The starting design is a 73-residue minibinder that lays its second and third helices against FlhC, a flagellar transcriptional regulator.

Target: MIGKKVLDEIYEINIAMELIVLGARMQVLESETSVSRRRLVRLYKEIRGCPPPKGMLPFSEDWFMCWEQNIHSSLFYNIYLCLQKTENERPITTLMQAYRLYLEQCYPHSSETPVLGLTRAWTLLRFIGCGMISRKSCMLCAGGFVMVTEFIKEPFTCSLCCPPSRALKKFSATSGSS

Starting binder: MSSSIEEFEEFLKELFEGHGNRKEAVYKLQRAANELLEEASKTDDPEERKRLARLAASSYYIALRIVQEWINR

Predicted complex (target, then binder):
Amino acid sequence: MIGKKVLDEIYEINIAMELIVLGARMQVLESETSVSRRRLVRLYKEIRGCPPPKGMLPFSEDWFMCWEQNIHSSLFYNIYLCLQKTENERPITTLMQAYRLYLEQCYPHSSETPVLGLTRAWTLLRFIGCGMISRKSCMLCAGGFVMVTEFIKEPFTCSLCCPPSRALKKFSATSGSS
Amino acid sequence: MSSSIEEFEEFLKELFEGHGNRKEAVYKLQRAANELLEEASKTDDPEERKRLARLAASSYYIALRIVQEWINR
């Protein structure tokens, strides 16, 4: 007779393994699972073939405002909202499902590094949850886009309807500030 | 829908070769994506919600690629 505690531990380990495959940093794994740090480091090494990256996550909402990063982030978040109505699922499970759909569309057979990494997608949801980032609808297409809340100007027109100059789409690569 | 990627590529070729209304195409794709997301919000079946999400993501991504091609030219 297998106890419910053992099944819960197996479930947590499976979530951690899936997150590692998707590219999650340790901060995501420790925040979203009950698996011990020591076990997480071991799992990470076994799955990725290298130790987990060291260092703190860059915590800047400005990254999400650069053109390509914003569009990818908004695409991911719209998928996430579409899937979120499953009441019996943990938010991290919904995040993984949404992220897999994002990769399926943008990188179906590519070995390219995704514009939006899993850890960035996770950070986005945290910024939205605390109100630092909000979703706004474009007045032209009605599309939803993520925006730093304090930068919202009305009326809002999205960067697909009104694309920026080429120089602006590389803003986050040179900014670096939080 | 066994060749959806090839269909997307052909759509893009015809749009650019015909001097097609790129702005109108982007607008229609974004509207379609938003309508699919709204339909998903009304849908209780998890598999139907995933199907609608996939279609919305496809429409949104094609719009992104159209604009990206023009910025990079």

Binder helix 2 rests mainly on target Leu140, Cys141 and Leu160, while helix 3 runs along a helical surface that includes Trp67, Ile71, Ile79 and Gln105. Every structure and binding outcome here is a prediction from modeling, not a measurement. Each variant is compared with the parent sequence, the best design so far.

## Variant 1: A53V, Y61G

Binder Ala53 grazes target Cys82, Leu83 and Leu101, while Tyr61 lies against Gln105 and Cys106. Together, these substitutions sharply decrease predicted affinity, leaving no reliable pose. Glycine removes an aromatic contact and may destabilize the helix, though neither substitution is tested alone.

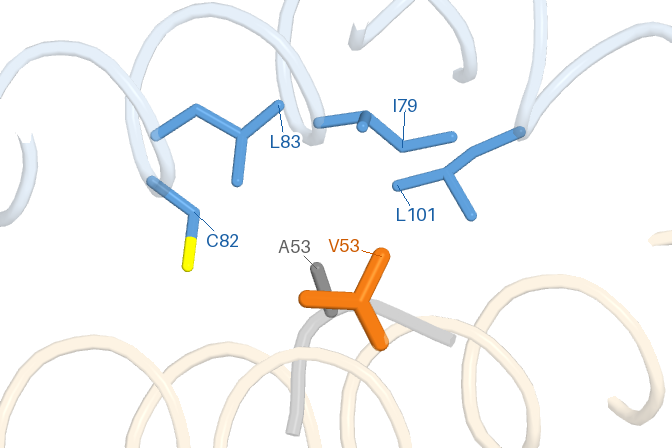
A53V near target Ile79, Cys82, Leu83 and Leu101, with the old side chain gray, the new one orange and target residues blue. Dashes in these pictures mark polar contacts in a single prediction; some don't hold up in repeat predictions, and the text doesn't count them.

## Variant 2: W70Y

Binder Trp70 has no lasting target contact. The predicted effect of W70Y is neutral. Tyrosine reaches target Pro163, apparently adding too little to matter, so tryptophan stays.

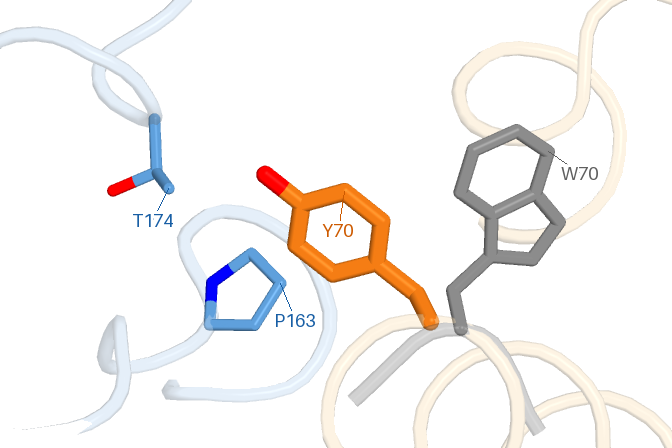
W70Y with target Pro163 and Thr174.

## Variant 3: Y27F, N72D

Binder Tyr27 rests on target Leu140 and Cys141, and Asn72 hydrogen-bonds to Lys169. In simulations, this variant binds about as favorably as the parent sequence. Phenylalanine keeps both contacts, suggesting the hydroxyl is dispensable, and aspartate forms a salt bridge with Lys169. Neither is kept.

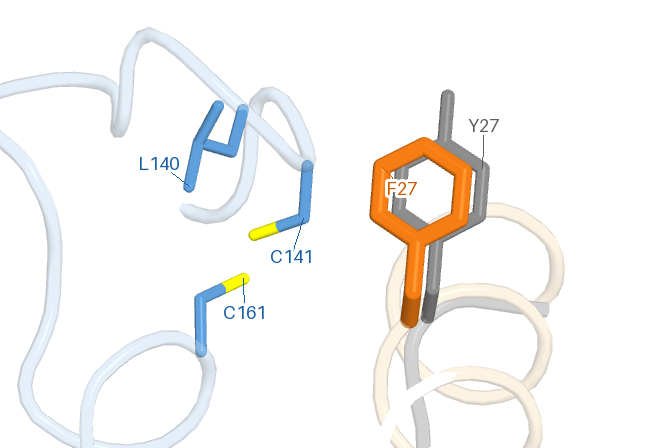
Y27F with target Leu140, Cys141 and Cys161.

## Variant 4: V26Y, A53M

Binder Val26 sits against target Leu160, and Ala53 lightly touches Cys82, Leu83 and Leu101. The variant's predicted grip loosens greatly, and no dependable pose emerges. Either larger side chain might fit poorly, but their effects cannot be separated.

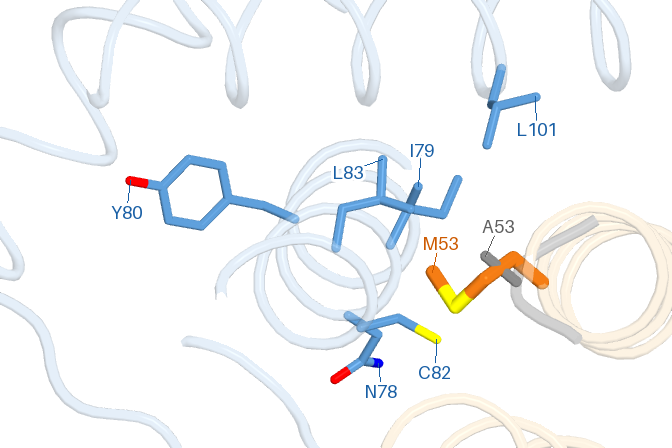
A53M, overlaid on the earlier design's pose, with target Ile79, Cys82, Leu83 and Leu101.

## Variant 5: Q30V

Binder Gln30 lies against target Cys141 and Leu160. For Q30V, the model expects binding to fall. Valine keeps both neighbors, and binder Tyr27, Tyr60 and Tyr61 gain hydrogen bonds to the target backbone, so the contacts do not explain the decline.

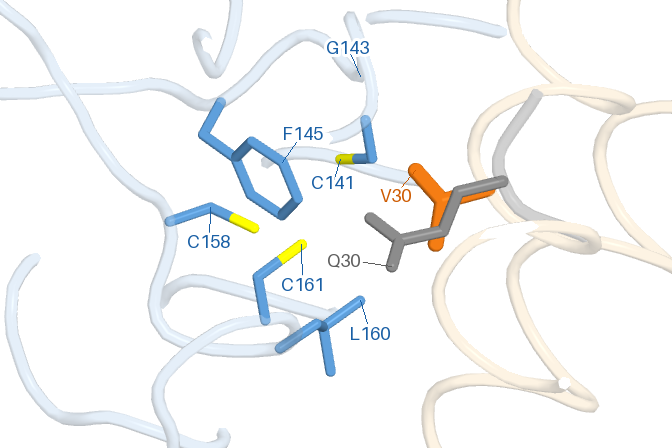
Q30V with target Cys141, Phe145 and Leu160.

## Variant 6: R49H, Y60R

Binder Arg49 touches target Cys82 and the similarly charged Lys85, while Tyr60 nestles against Ile71, Ser74, Leu75 and Phe145. The pair greatly decreases predicted affinity, and the model finds no convincing pose. Arginine's charge probably suits Tyr60's largely nonpolar site poorly, although R49H may also contribute.

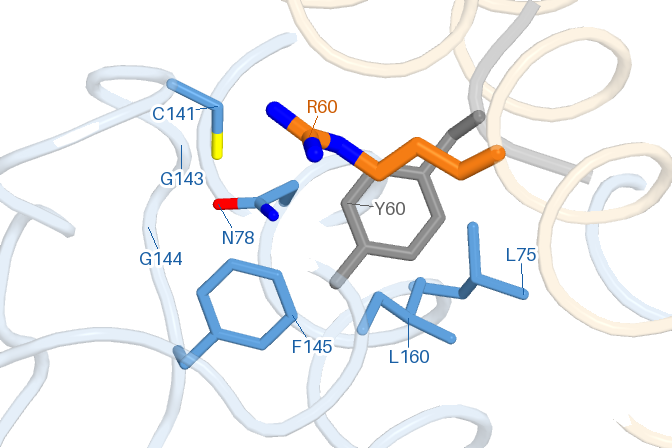
Y60R with target Leu75, Asn78, Phe145 and Leu160.

## Variant 7: R22W

Binder Arg22 makes no persistent target contact. The predicted effect of R22W is favorable. Tryptophan settles against target Pro163, which binder Ile71 releases, and binder Arg49 gains a hydrogen bond to the backbone of target Gln84. Aromatic rings stack well on proline, which likely explains the gain. R22W joins the parent sequence.

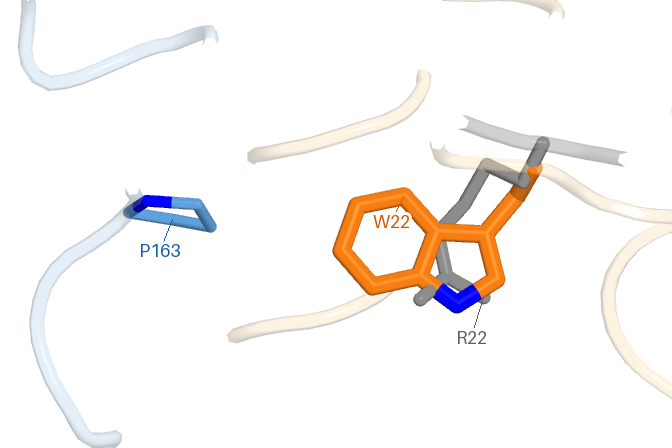
R22W with target Pro163.

## Variant 8: Y60V, I71E

Binder Tyr60 contacts target Ile71, Leu75 and Phe145, and the binder's own Ile71 touches Trp67, Pro164 and Arg166. The modeled variant binds far less favorably than the parent sequence. Valine reaches only Leu75, and glutamate is left with a backbone hydrogen bond to Arg166. Lost nonpolar packing at both positions is the likely cost.

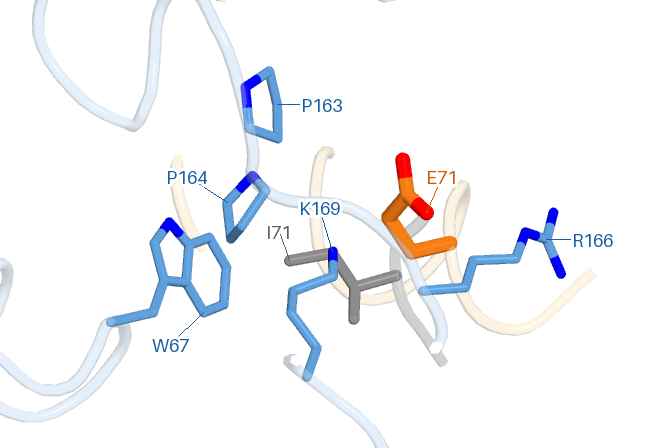
I71E with target Trp67, Pro164 and Arg166.

## Variant 9: R49L

Binder Arg49 hydrogen-bonds to the backbone of target Cys82 and Gln84. With R49L, the predicted grip loosens dramatically. Leucine touches Cys82 and Leu83 but cannot make those bonds, and binder Ala40 loses Cys82. This end of the target helix may prefer a long, polar partner.

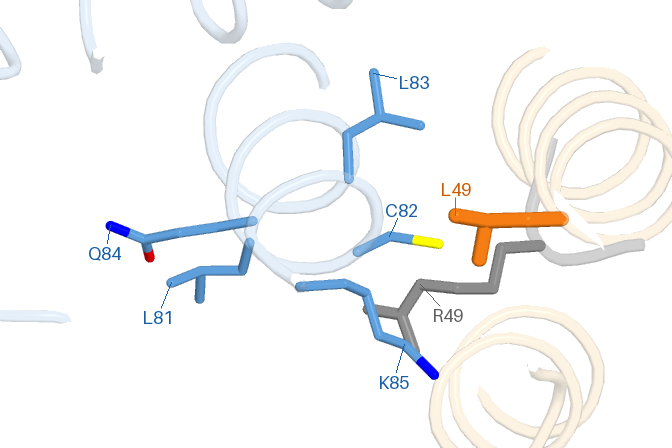
R49L with target Cys82, Leu83, Gln84 and Lys85.

## Variant 10: N34F

Binder Asn34 skims target Cys141, Ala142 and Gly143. For N34F, binding is expected to fall. Phenylalanine rests on Ala142, but binder Ala40, Arg49 and Tyr61 each lose an interaction. The ring may nudge the binder out of position.

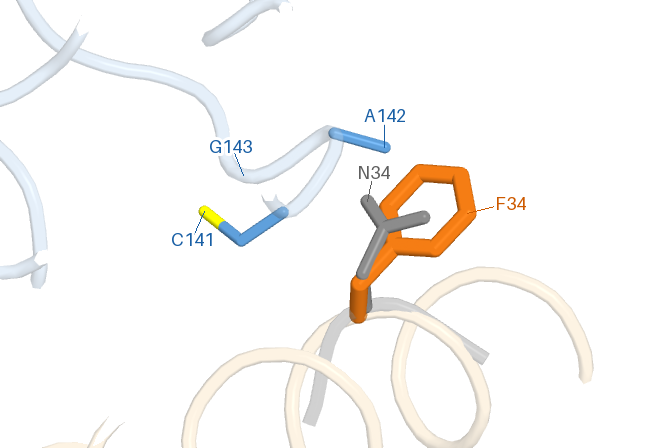
N34F with target Cys141, Ala142 and Gly143.

## Variant 11: W22D, V26I, S58N

Binder Trp22 rests on target Pro163, Val26 touches Leu160, and Ser58 brushes Gln105. These substitutions together decrease predicted affinity. Aspartate finds no stable partner, isoleucine only grazes Leu160, and asparagine still just brushes Gln105. Losing the tryptophan is a plausible cause, though it is not isolated here.

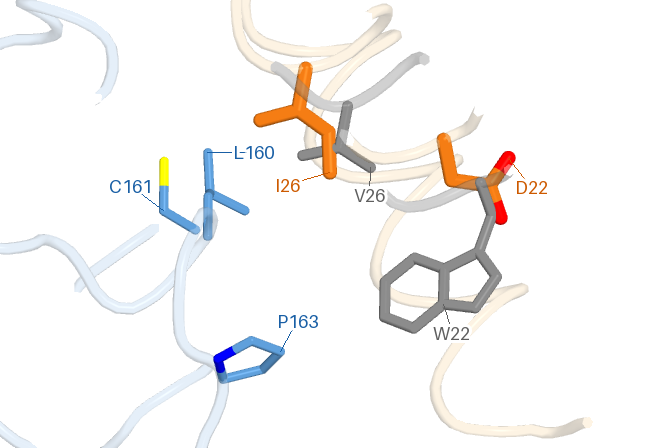
V26I and W22D with target Leu160, Cys161 and Pro163.

## Variant 12: R49L, L64M, R73P

Binder Arg49 bonds to the backbone of target Cys82 and Gln84, Leu64 contacts Trp67, Ile71 and His72, and Arg73 has no regular partner. The predicted effect is strongly unfavorable. Leucine again forfeits the hydrogen bonds, methionine loses Trp67, and proline grazes Lys170. R49L alone causes a large drop, so the other substitutions are hard to judge.

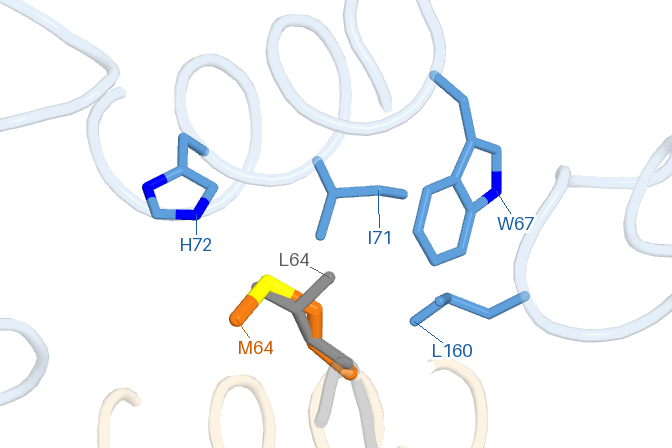
L64M with target Trp67, Ile71 and His72.

## Variant 13: A57S

Binder Ala57 sits against target Ile79. In simulations, A57S binds about as well as the parent sequence. Serine keeps that contact and is probably small enough to fit the same space. Alanine stays.

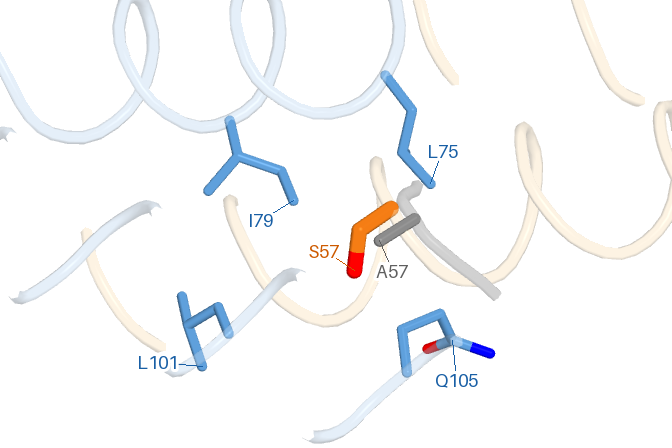
A57S with target Leu75, Ile79, Leu101 and Gln105.

## Variant 14: A53I, L64Y

Binder Ala53 touches target Cys82, and Leu64 lies against Trp67, Ile71 and His72. The variant's predicted grip tightens. Isoleucine extends to Ile79 and Leu83, while tyrosine keeps leucine's contacts and hydrogen-bonds to Glu68 and His72. Either or both may drive the gain, which comes even though binder Arg49 loses its backbone bonds. Both enter the parent sequence.

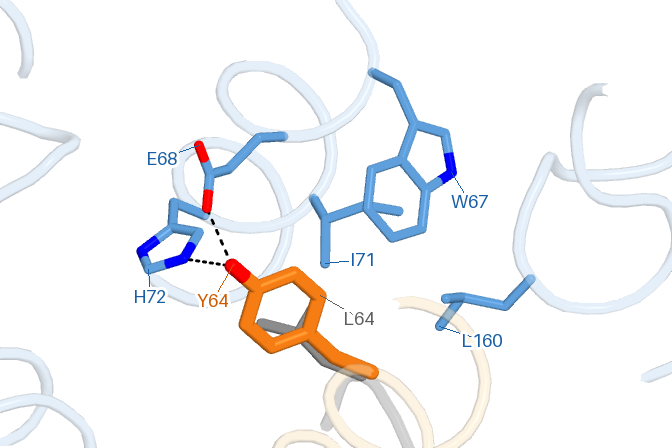
L64Y with target Trp67, Glu68, Ile71 and His72.

## Variant 15: A25K, L37F, R73Q

Binder Ala25 has no steady partner, Leu37 contacts target Asn78 and Cys82, and Arg73 grazes Arg166. The model expects binding to rise. Phenylalanine adds Ile79, and binder Asn34 and Ala40 gain packing, while lysine finds no partner and glutamine only brushes Lys170. Fuller packing by the ring is the likeliest reason, though it is not tested alone. All three are carried forward.

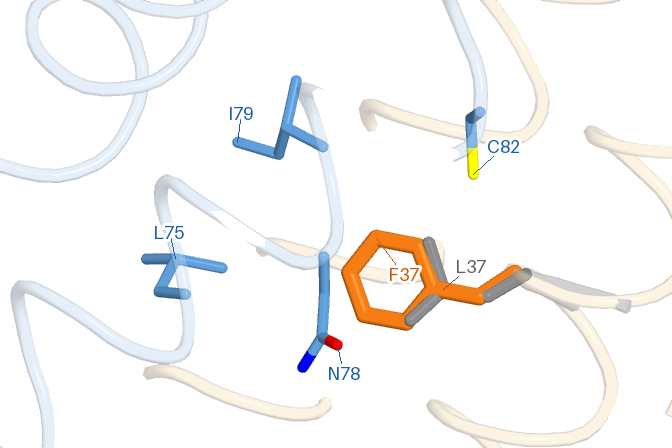
L37F with target Leu75, Asn78, Ile79 and Cys82.

## Variant 16: W70Y

Binder Trp70 now rests on target Pro163. W70Y leaves predicted affinity essentially unchanged. Tyrosine makes the same contact, suggesting that either ring serves, and tryptophan is retained.

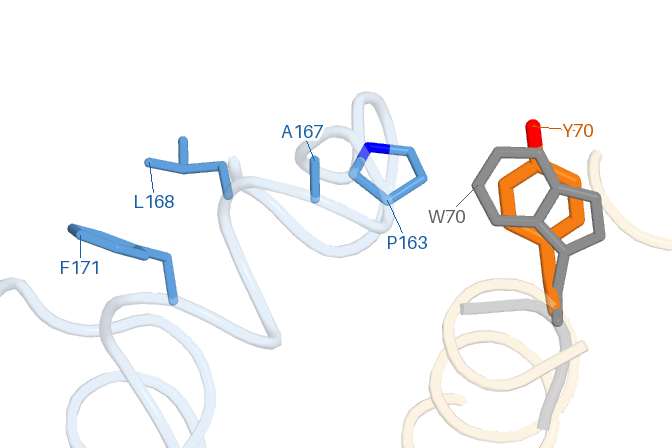
W70Y with target Pro163, Ala167, Leu168 and Phe171.

## What the target wants

The best design is variant 15, which carries R22W, A25K, L37F, A53I, L64Y and R73Q. It has a confidently modeled interface and is predicted to bind far better than the starting design.

Final binder: MSSSIEEFEEFLKELFEGHGNWKEKVYKLQRAANELFEEASKTDDPEERKRLIRLAASSYYIAYRIVQEWINQ

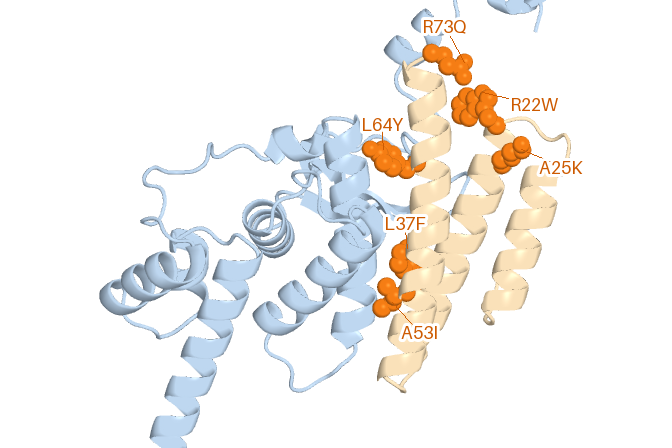
The final complex, with the target pale blue, the binder pale orange and side chains that differ from the start as orange spheres.

The predictions favor aromatic and nonpolar side chains across the interface. Binder Trp22 covers target Pro163, Phe37 and Ile53 fill the patch around Ile79 and Cys82, and Tyr64 pairs packing on Trp67 with hydrogen bonds to Glu68 and His72. Of these, only Trp22 shows its benefit in isolation.

They also favor keeping binder Tyr60, Tyr61, Val26 and Ile71, although each is changed only alongside other substitutions. Binder Arg54 retains its salt bridge with target Glu104. Position 70 accepts tryptophan or tyrosine, and position 57 alanine or serine.

The substitutions to avoid, by these predictions, are valine for Gln30, phenylalanine for Asn34 and especially leucine for Arg49, even though that arginine makes no steady contact in the final model. Added hydrophobicity appears to help only where it fits the target's surface.